# Design review: a minibinder for a Burkholderiales histidine phosphatase family protein

The target is a histidine phosphatase family protein from Burkholderiales.

Target sequence: MTLLMARHGQTDLNIDERWQGRTDAPLNATGFAQAEQLALVLPGGIDALVVSPMLRARQTAEPMVRALGLVTRFDADFRERDFGIFEGLTAEDAAQQFPELAARNVAYRWDEEPPGAEPTRVVVDRVARGLQRLRETHDGQTVLLVSHGFVVRCLRHLIDGVSEADFFAVARIANGSFLTRVVA

Starting binder sequence: MTDLEKSKMYKKKFKEVKAKQDEDVKKNGESLKKQKKLIDELDELYKLMIYYKRKYYGPEYETKGPEN

Here is the predicted structure of the unmutated complex.
Amino acid sequence: MTLLMARHGQTDLNIDERWQGRTDAPLNATGFAQAEQLALVLPGGIDALVVSPMLRARQTAEPMVRALGLVTRFDADFRERDFGIFEGLTAEDAAQQFPELAARNVAYRWDEEPPGAEPTRVVVDRVARGLQRLRETHDGQTVLLVSHGFVVRCLRHLIDGVSEADFFAVARIANGSFLTRVVA
Amino acid sequence: MTDLEKSKMYKKKFKEVKAKQDEDVKKNGESLKKQKKLIDELDELYKLMIYYKRKYYGPEYETKGPEN
């Protein structure tokens, strides 16, 4: 299977540098422009379109539906990480409201998470289930997945064999961009 | 100016242009051509803000605030 892993276009929460996770923010004007551009640069031969059910991912996929003529399939295992009480906060807000949690950088650890958030392991496990479902359903096919920053981080861990020690050191993917991998 | 101060300068410029874009949309429904120019400017300012933030923090940037 060949997997194209796209991150949704920009939202205003991305600009404001606020955690959004389960917060269902729409694309902003730049995000819609990114989605249109992404559809223009996709390679040929895409067999399936799988999309996170989050609004920002659905909106990013809209130009791809038009360009590819594919039916969108939604998969909730590719939703963004729930960041709990950090949702809507900037890093500065978190440092003011939860100074001890912010000092430990709890959003980016294996052994801790913001209160109410999904633990890192829980997100990795559900993304692994989603990835396995793609492998079973789309063997020998090319799949476009429209998802989120933290989910793409999980996929790189699962596909590229990035160690747990290096998990959070991997560079972030930009809004409206994609990576390509061959998944055995 | 330090790299962090440059990043903050571009964030401030971004917010100013964004406020202008929001006001124009509210008032006039803004033409597609003018909207595209402002989108391109906002994208450039955002990239500059991130570039200098990455340069300042180095590897720690990847865990500095929201990834989303």
């Amino acid at each position: 299977m060949t997997l194209l892993m796209a991150r949704h276009g920009q939202t205003d929460l991305n600009i404001d540098e606020r955690w959004q996770g389960r917060t269902d923010a729409p694309l902003n004007a730049t995000g819609f422009a990114q989605a249109e551009q992404l559809a223009l640069v996709l390679p040929g031969g895409i067999d399936a379109l799988v999309v996170s059910p989050m609004l920002r991912a659905r909106q990013t996929a809209e130009p791809m539906v038009r360009a590819l003529g594919l039916v969108t399939r939604f998969d909730a295992d590719f939703r963004e990480r729930d960041f709990g009480i950090f949702e809507g906060l900037t890093a500065e807000d978190a440092a003011q409201q939860f100074p001890e949690l912010a000092a430990r950088n709890v959003a980016y650890r294996w052994d801790e998470e913001p209160p109410g958030a999904e633990p890192t392991r829980v997100v990795v496990d559900r993304v692994a289930r989603g990835l396995q479902r793609l492998r079973e359903t789309h063997d020998g096919q090319t799949v476009l997945l429209v998802s989120h920053g933290f989910v793409v981080r999980c996929l790189r861990h699962l596909i590229d064999g990035v160690s747990e020690a290096d998990f959070f050191a991997v560079a972030r993917i930009a809004n409206g961009s994609f990576l390509t991998r061959v998944v055995a | 100016m330090t790299d962090l101060e440059k990043s903050k300068m571009y964030k401030k410029k971004f917010k100013e242009v964004k406020a202008k874009q929001d006001e124009d949309v509210k008032k006039n429904g803004e033409s597609l051509k003018k909207q595209k120019k402002l989108i391109d400017e906002l994208d450039e300012l955002y990239k500059l803000m991130i570039y200098y933030k990455r340069k300042y923090y180095g590897p720690e940037y990847e865990t500095k605030g929201p990834e989303n």

All structures and binding effects described here, however plausible, are computed predictions and not measurements.

## The contacts around target Glu17 and Arg172

The first candidate makes two changes to the binder, Lys53Arg and Tyr61Asp, and predicted binding is greatly reduced. Binder Lys53, in helix 2, forms a salt bridge with target Glu17, while binder Tyr61, in helix 3, only grazes target Arg172. The changed binder cannot be placed reliably. Arginine keeps the positive charge, so trading a ring for a short acid is the more drastic change, but their effects cannot be separated.

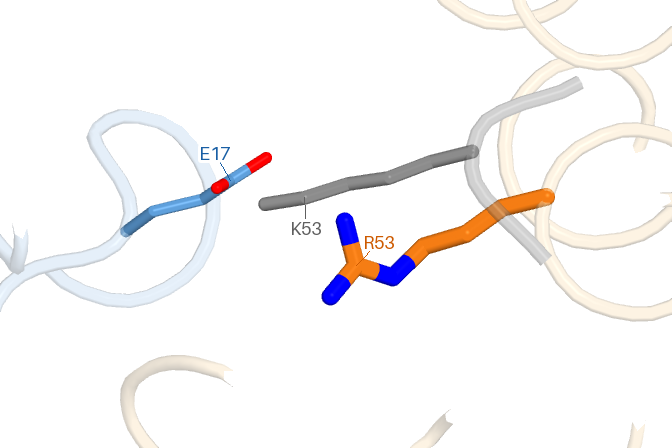
Lys53Arg beside target Glu17, with the old side chain in gray, the new one in orange and the target in blue. These views use one predicted model apiece and draw its polar contacts as dashes; the text follows the consensus of the predictions, so the two can differ.

Glu62Leu, also made on the starting design, is computed to be strongly unfavorable. Binder Glu62 lies against target Val170 and Ala171 and shares backbone-mediated hydrogen bonds with target Arg172. With leucine, no dependable binding mode emerges, which suggests that a hydrophobic side chain is a poor substitute for the acid.

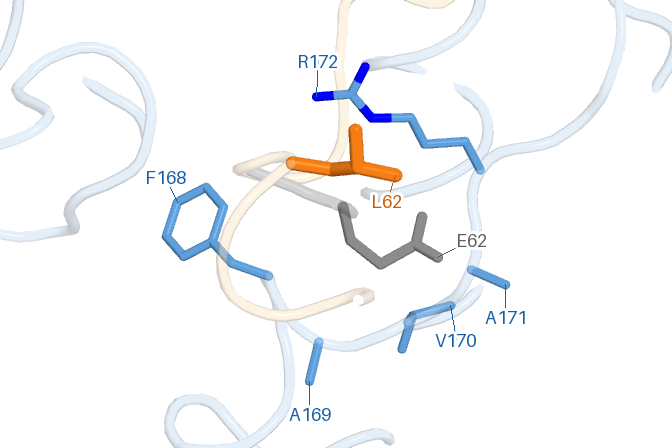
Glu62Leu laid onto the earlier design's pose, beside target residues Phe168 to Arg172.

With Arg54Lys and Gly65Phe together, predicted binding is improved. Binder position 54 gives up a marginal touch on target Arg172, and Phe65 keeps the backbone hydrogen bonds that glycine makes to target Tyr108 and Arg172. Nearby, binder Tyr61 and Glu62 settle against target Arg172, and Glu62 gains a salt bridge to target Arg153. Binder Lys11 and Lys18 lose their salt bridges to target Glu17 and Asp12, and binder Glu67 loses its backbone hydrogen bond to target Tyr108. Replacing a flexible glycine may steady the binder's tail, though neither change is tested alone. Both are carried forward in the running best.

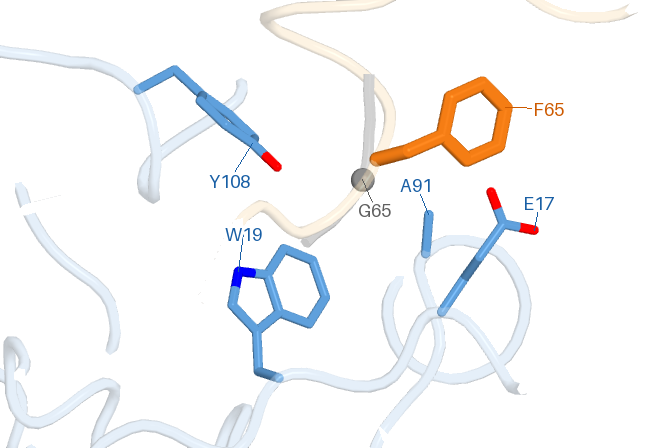
Gly65Phe with target Glu17, Trp19, Ala91 and Tyr108.

## Helix 3 and the C-terminal tail

Combining Asp43Leu with Glu67Arg sharply reduces predicted binding. Binder Asp43 only brushes target Thr30, whereas binder Glu67 forms a salt bridge with target Arg153, rests on Gly149 and Arg172, and hydrogen-bonds through its backbone to Arg7. The candidate has no reliable pose. A positive charge among these target arginines is the likelier cause, although Asp43Leu may contribute.

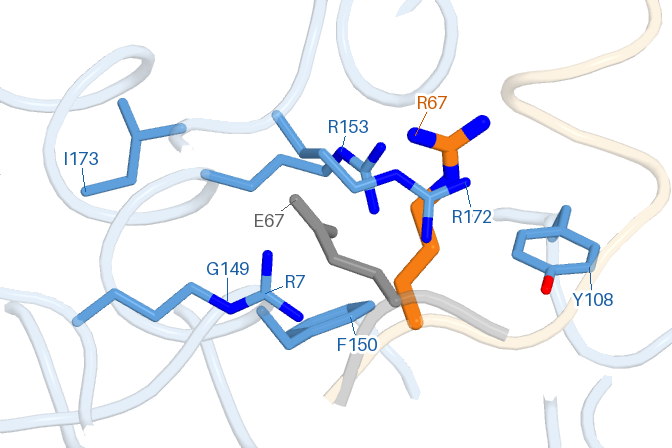
Glu67Arg among target Arg7, Gly149, Arg153 and Arg172.

Glu62Lys is computed to be unfavorable. In the running best, Glu62 forms salt bridges with target Arg153 and Arg172. Lysine loses these and turns to target Ala169, keeping its backbone hydrogen bond to Arg172. Binder Thr63 also lets go of target Asn105 and Phe168. New contacts, including binder Phe65 against target Ala91, apparently do not repay the lost charge pairing.

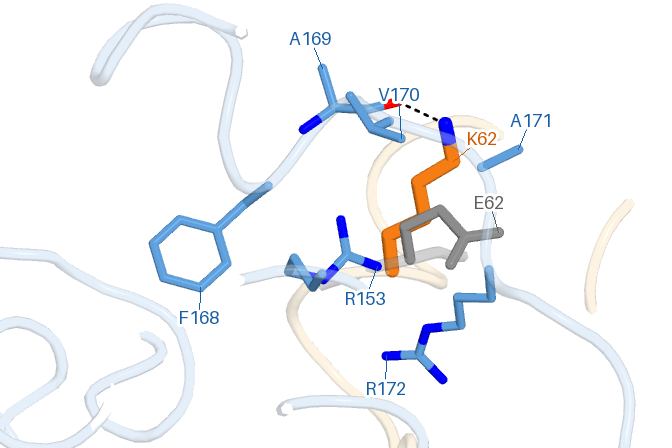
Glu62Lys near target Arg153, Ala169 and Arg172.

Predicted binding is greatly reduced by Pro66Lys. Binder Pro66 nestles against target Glu17, Arg18 and Trp19, with its backbone hydrogen-bonded to target Arg172. The lysine candidate cannot be docked with confidence. Proline probably supplies both a compact packing surface and a fixed bend, neither of which a long, flexible cation offers.

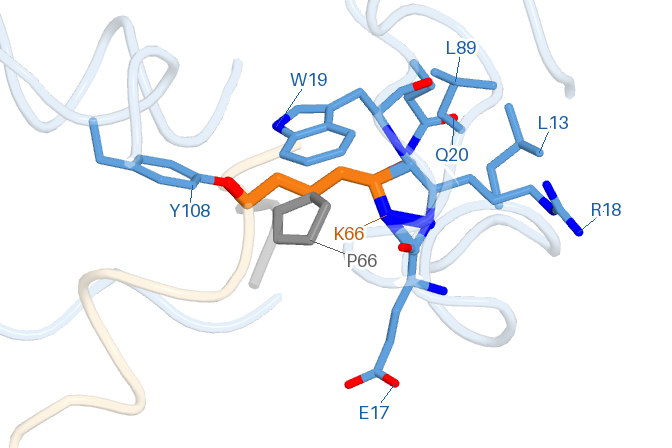
Pro66Lys with target Glu17, Arg18, Trp19 and their neighbors.

The next candidate carries Glu62Ile, and its predicted binding is reduced. Isoleucine retains the backbone hydrogen bond to target Arg172 but gives up the salt bridges and the packing on target Ala171. Gains elsewhere, such as binder Ile39 meeting target Ala33, do not compensate. Since a neutral residue also fares poorly, the acid itself seems to matter.

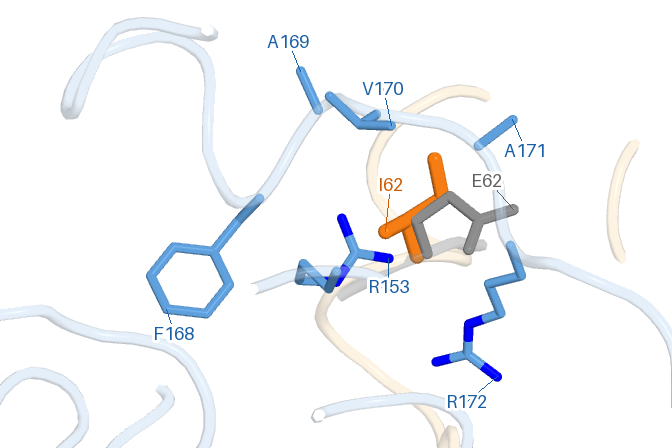
Glu62Ile beside target Arg153, Ala171 and Arg172.

Tyr61Glu is computed to be highly unfavorable. Binder Tyr61 lies against target Arg172 in the running best, and with glutamate there is no trustworthy pose. An acid might seem a natural partner for arginine, but this position appears to prefer an aromatic ring, which offers a broad packing surface.

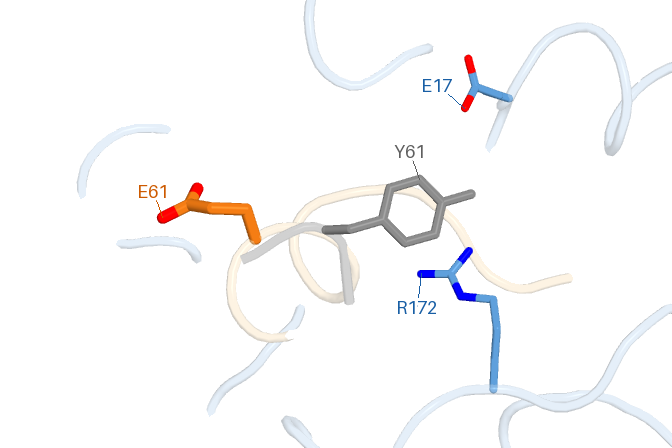
Tyr61Glu superimposed on the earlier design's pose, with target Glu17 and Arg172.

When Glu62Asn is paired with Glu67Asp, predicted binding is reduced. Binder Asn62 hydrogen-bonds to the backbone of target Ala169 but cannot form salt bridges. The shorter Asp67 pairs with target Arg7 and Arg172 in place of Arg153, and binder Asn68 loses its hydrogen bond to target Arg18 while meeting Glu80 and Phe83. Neither changed position now engages target Arg153, a plausible reason for the decline.

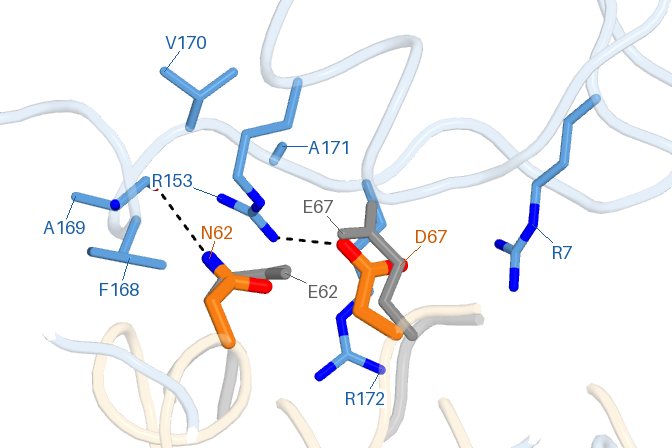
Glu62Asn and Glu67Asp with target Arg7, Arg153, Ala169 and Arg172.

## Helix 1 and the site at target Arg153

Phe14His is computed to be favorable. In binder helix 1, histidine leans on target Ile15 just as phenylalanine does. The salt bridges from binder Lys11 and Lys18 return and binder Ile39 reaches target Ala33, while binder Tyr46 and Glu62 stop packing against target Ile15 and Arg172, respectively. A smaller, more polar ring may let the helix sit differently, though the local contact does not explain the gain. His14 joins the running best.

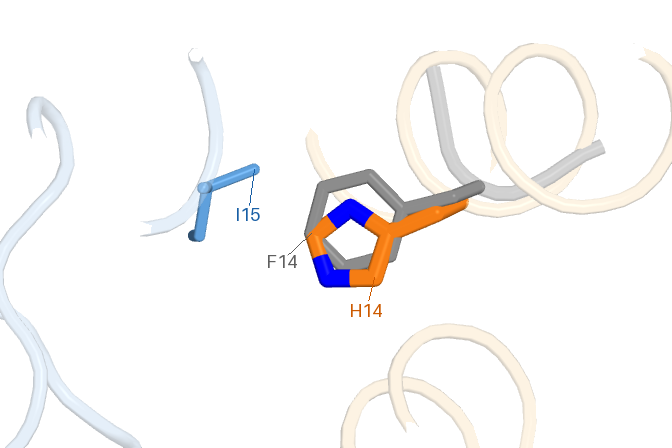
Phe14His next to target Ile15.

With Glu67Lys alone, predicted binding is greatly reduced. Lysine keeps the backbone hydrogen bond to target Arg7 and still touches Arg172, but loses the salt bridge to Arg153 and the fit against Gly149. Binder Pro66 also loses its hydrogen bond to target Arg172. This isolated change supports the inference that the arginine-rich site needs a negative charge.

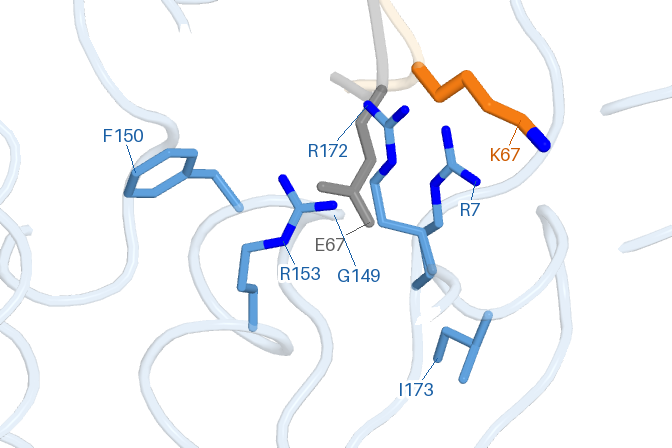
Glu67Lys among target Arg7, Gly149, Arg153 and Arg172.

## The helical face at target Ile15 and Ala29

Gln21Tyr greatly improves predicted binding. Binder Gln21 scarcely reaches target Ala29, whereas tyrosine packs against it. Binder Leu32 also closes onto target Phe32 and Ala33, and binder Asp43 onto target Thr30. The Lys11 and Lys18 salt bridges disappear again, as does the contact of binder Ile39 with target Ala33. The ring probably fills space over the small alanine and helps seat the binder along this target helix. This candidate becomes the running best.

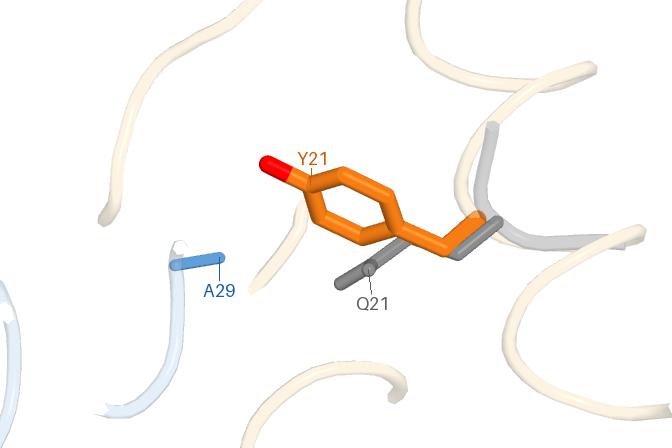
Gln21Tyr next to target Ala29.

Met49Val leaves predicted binding essentially unchanged. Binder Met49 only skims target Ile15, and valine makes no lasting contact with the target. Binder Tyr46 gains a hydrogen bond to the backbone of target Asn14, with no evident benefit. The position seems peripheral, and the running best keeps methionine.

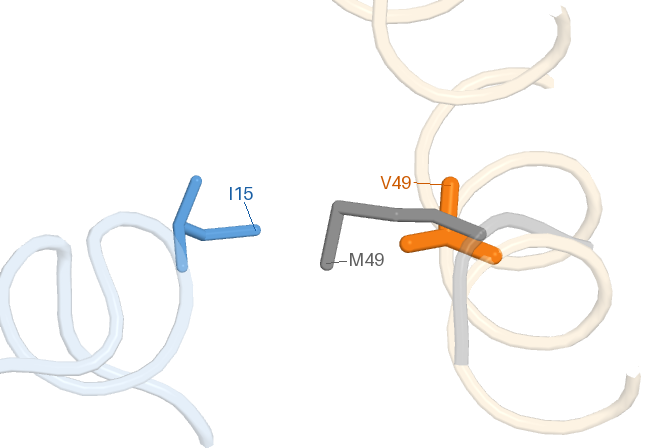
Met49Val near target Ile15.

## The tail, helix 2 and the loop at binder position 32

Leu42Tyr and Glu67Asp together are computed to be strongly unfavorable. Binder Leu42 has only a glancing contact with target Thr30, while tyrosine lies against target Ile15. Binder Asp67 pairs with target Arg7 but again misses Arg153 and Gly149, and binder Asn68 moves from target Arg18 and Trp19 toward Glu80 and Phe83. Both candidates containing Asp67 show a similar shift, suggesting that the shorter acid pulls the tail out of place. Tyr42 may add a cost of its own.

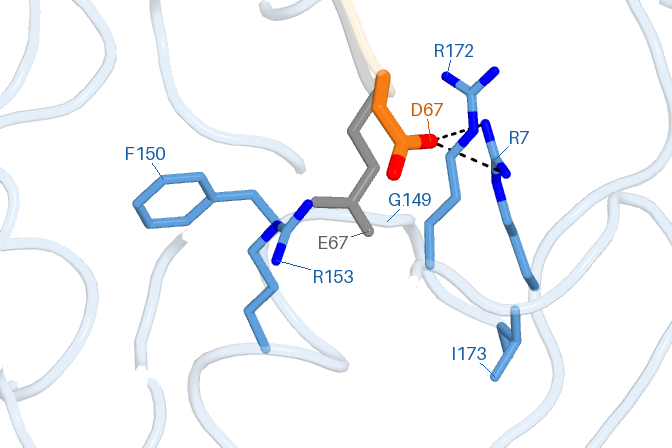
Glu67Asp with target Arg7, Gly149, Arg153 and Arg172.

For Tyr61Gln with Asn68His, predicted binding is sharply reduced. Glutamine loses the tyrosine's packing on target Arg172. Binder Asn68 hydrogen-bonds with target His8 and the backbones of Arg18 and Gln20, and rests on Trp19 and Gln20; histidine trades all of this for contact with target Phe83. The salt bridge from binder Glu62 to target Arg153 also breaks. Either change could account for much of the loss.

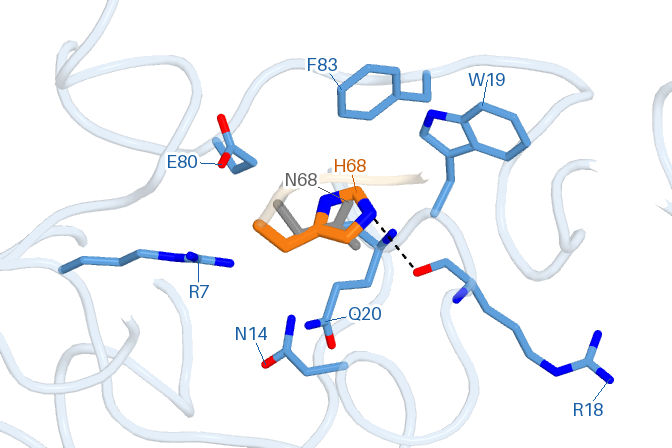
Asn68His with target Arg18, Trp19, Gln20 and Phe83.

The pairing of Leu32Phe and Thr63Tyr is computed to be very unfavorable. At binder position 32, phenylalanine touches target Phe32 and Ala33 as leucine does. Binder Tyr63 keeps the contacts with target Asn105 and Phe168 but exchanges Tyr108 for Ala169. The larger rings may fit poorly, but these modest contact differences do not explain so large an effect.

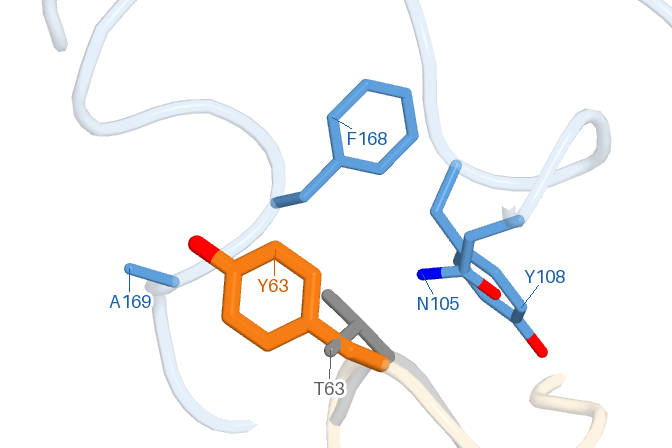
Thr63Tyr among target Asn105, Tyr108, Phe168 and Ala169.

Leu42Val greatly reduces predicted binding. Both side chains make only faint contact with target Thr30, yet binder Leu32 comes away from target Phe32 and Ala33, and binder Lys53 no longer packs against target Glu17. Binder Lys18 picks up target Asp12 and Ile15 without offsetting the loss. Leu42 may therefore act indirectly, its size and shape holding the binder's helices in a suitable arrangement.

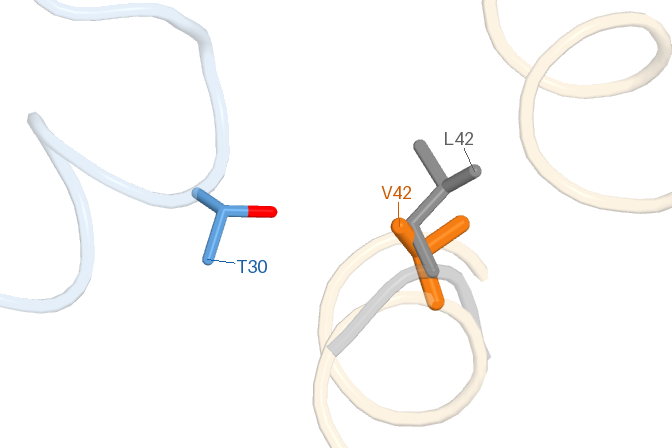
Leu42Val near target Thr30.

## The whole interface

The best design overall is the Gln21Tyr candidate, which also carries Phe14His, Arg54Lys and Gly65Phe. Its predicted binding is greatly improved over the start, and its interface is modelled with confidence.

Final binder sequence: MTDLEKSKMYKKKHKEVKAKYDEDVKKNGESLKKQKKLIDELDELYKLMIYYKKKYYGPEYETKFPEN

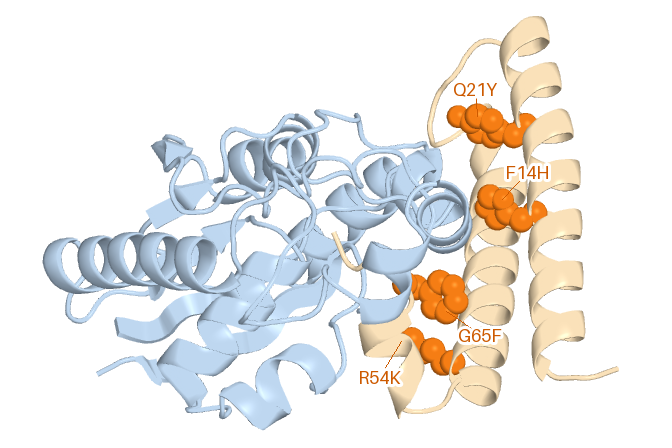
The whole final complex, with the target in pale blue, the binder in pale orange and the side chains that differ from the start as orange spheres.

The predictions favor a binder whose C-terminal segment complements the target's arginines. Glutamate is preferred at binder positions 62 and 67, where it reaches target Arg153. Around these acids, the favored binder has aromatic Tyr61 against target Arg172, compact Thr63 against Tyr108 and Phe168, rigid Pro66 against Glu17 to Trp19, and a small amide, Asn68, bonded to the backbones of Arg18 and Gln20. Binder Phe65 and Lys54 are supported only as a pair.

On the binder's helices, the predictions favor histidine at 14 over target Ile15, tyrosine at 21 over Ala29, and leucine at 42, with the loop's Leu32 on target Phe32 and Ala33. The salt bridges from binder Lys11 and Lys18 appear dispensable, and position 49 tolerates valine. The changes to avoid are removing or reversing the charge at 62, placing a positive charge at 67 or an acid at 61, swapping Pro66 for lysine and shortening Leu42. Aspartate at 67 and bulkier residues at 32, 42, 63 and 68 also warrant caution, though each is seen only alongside another change.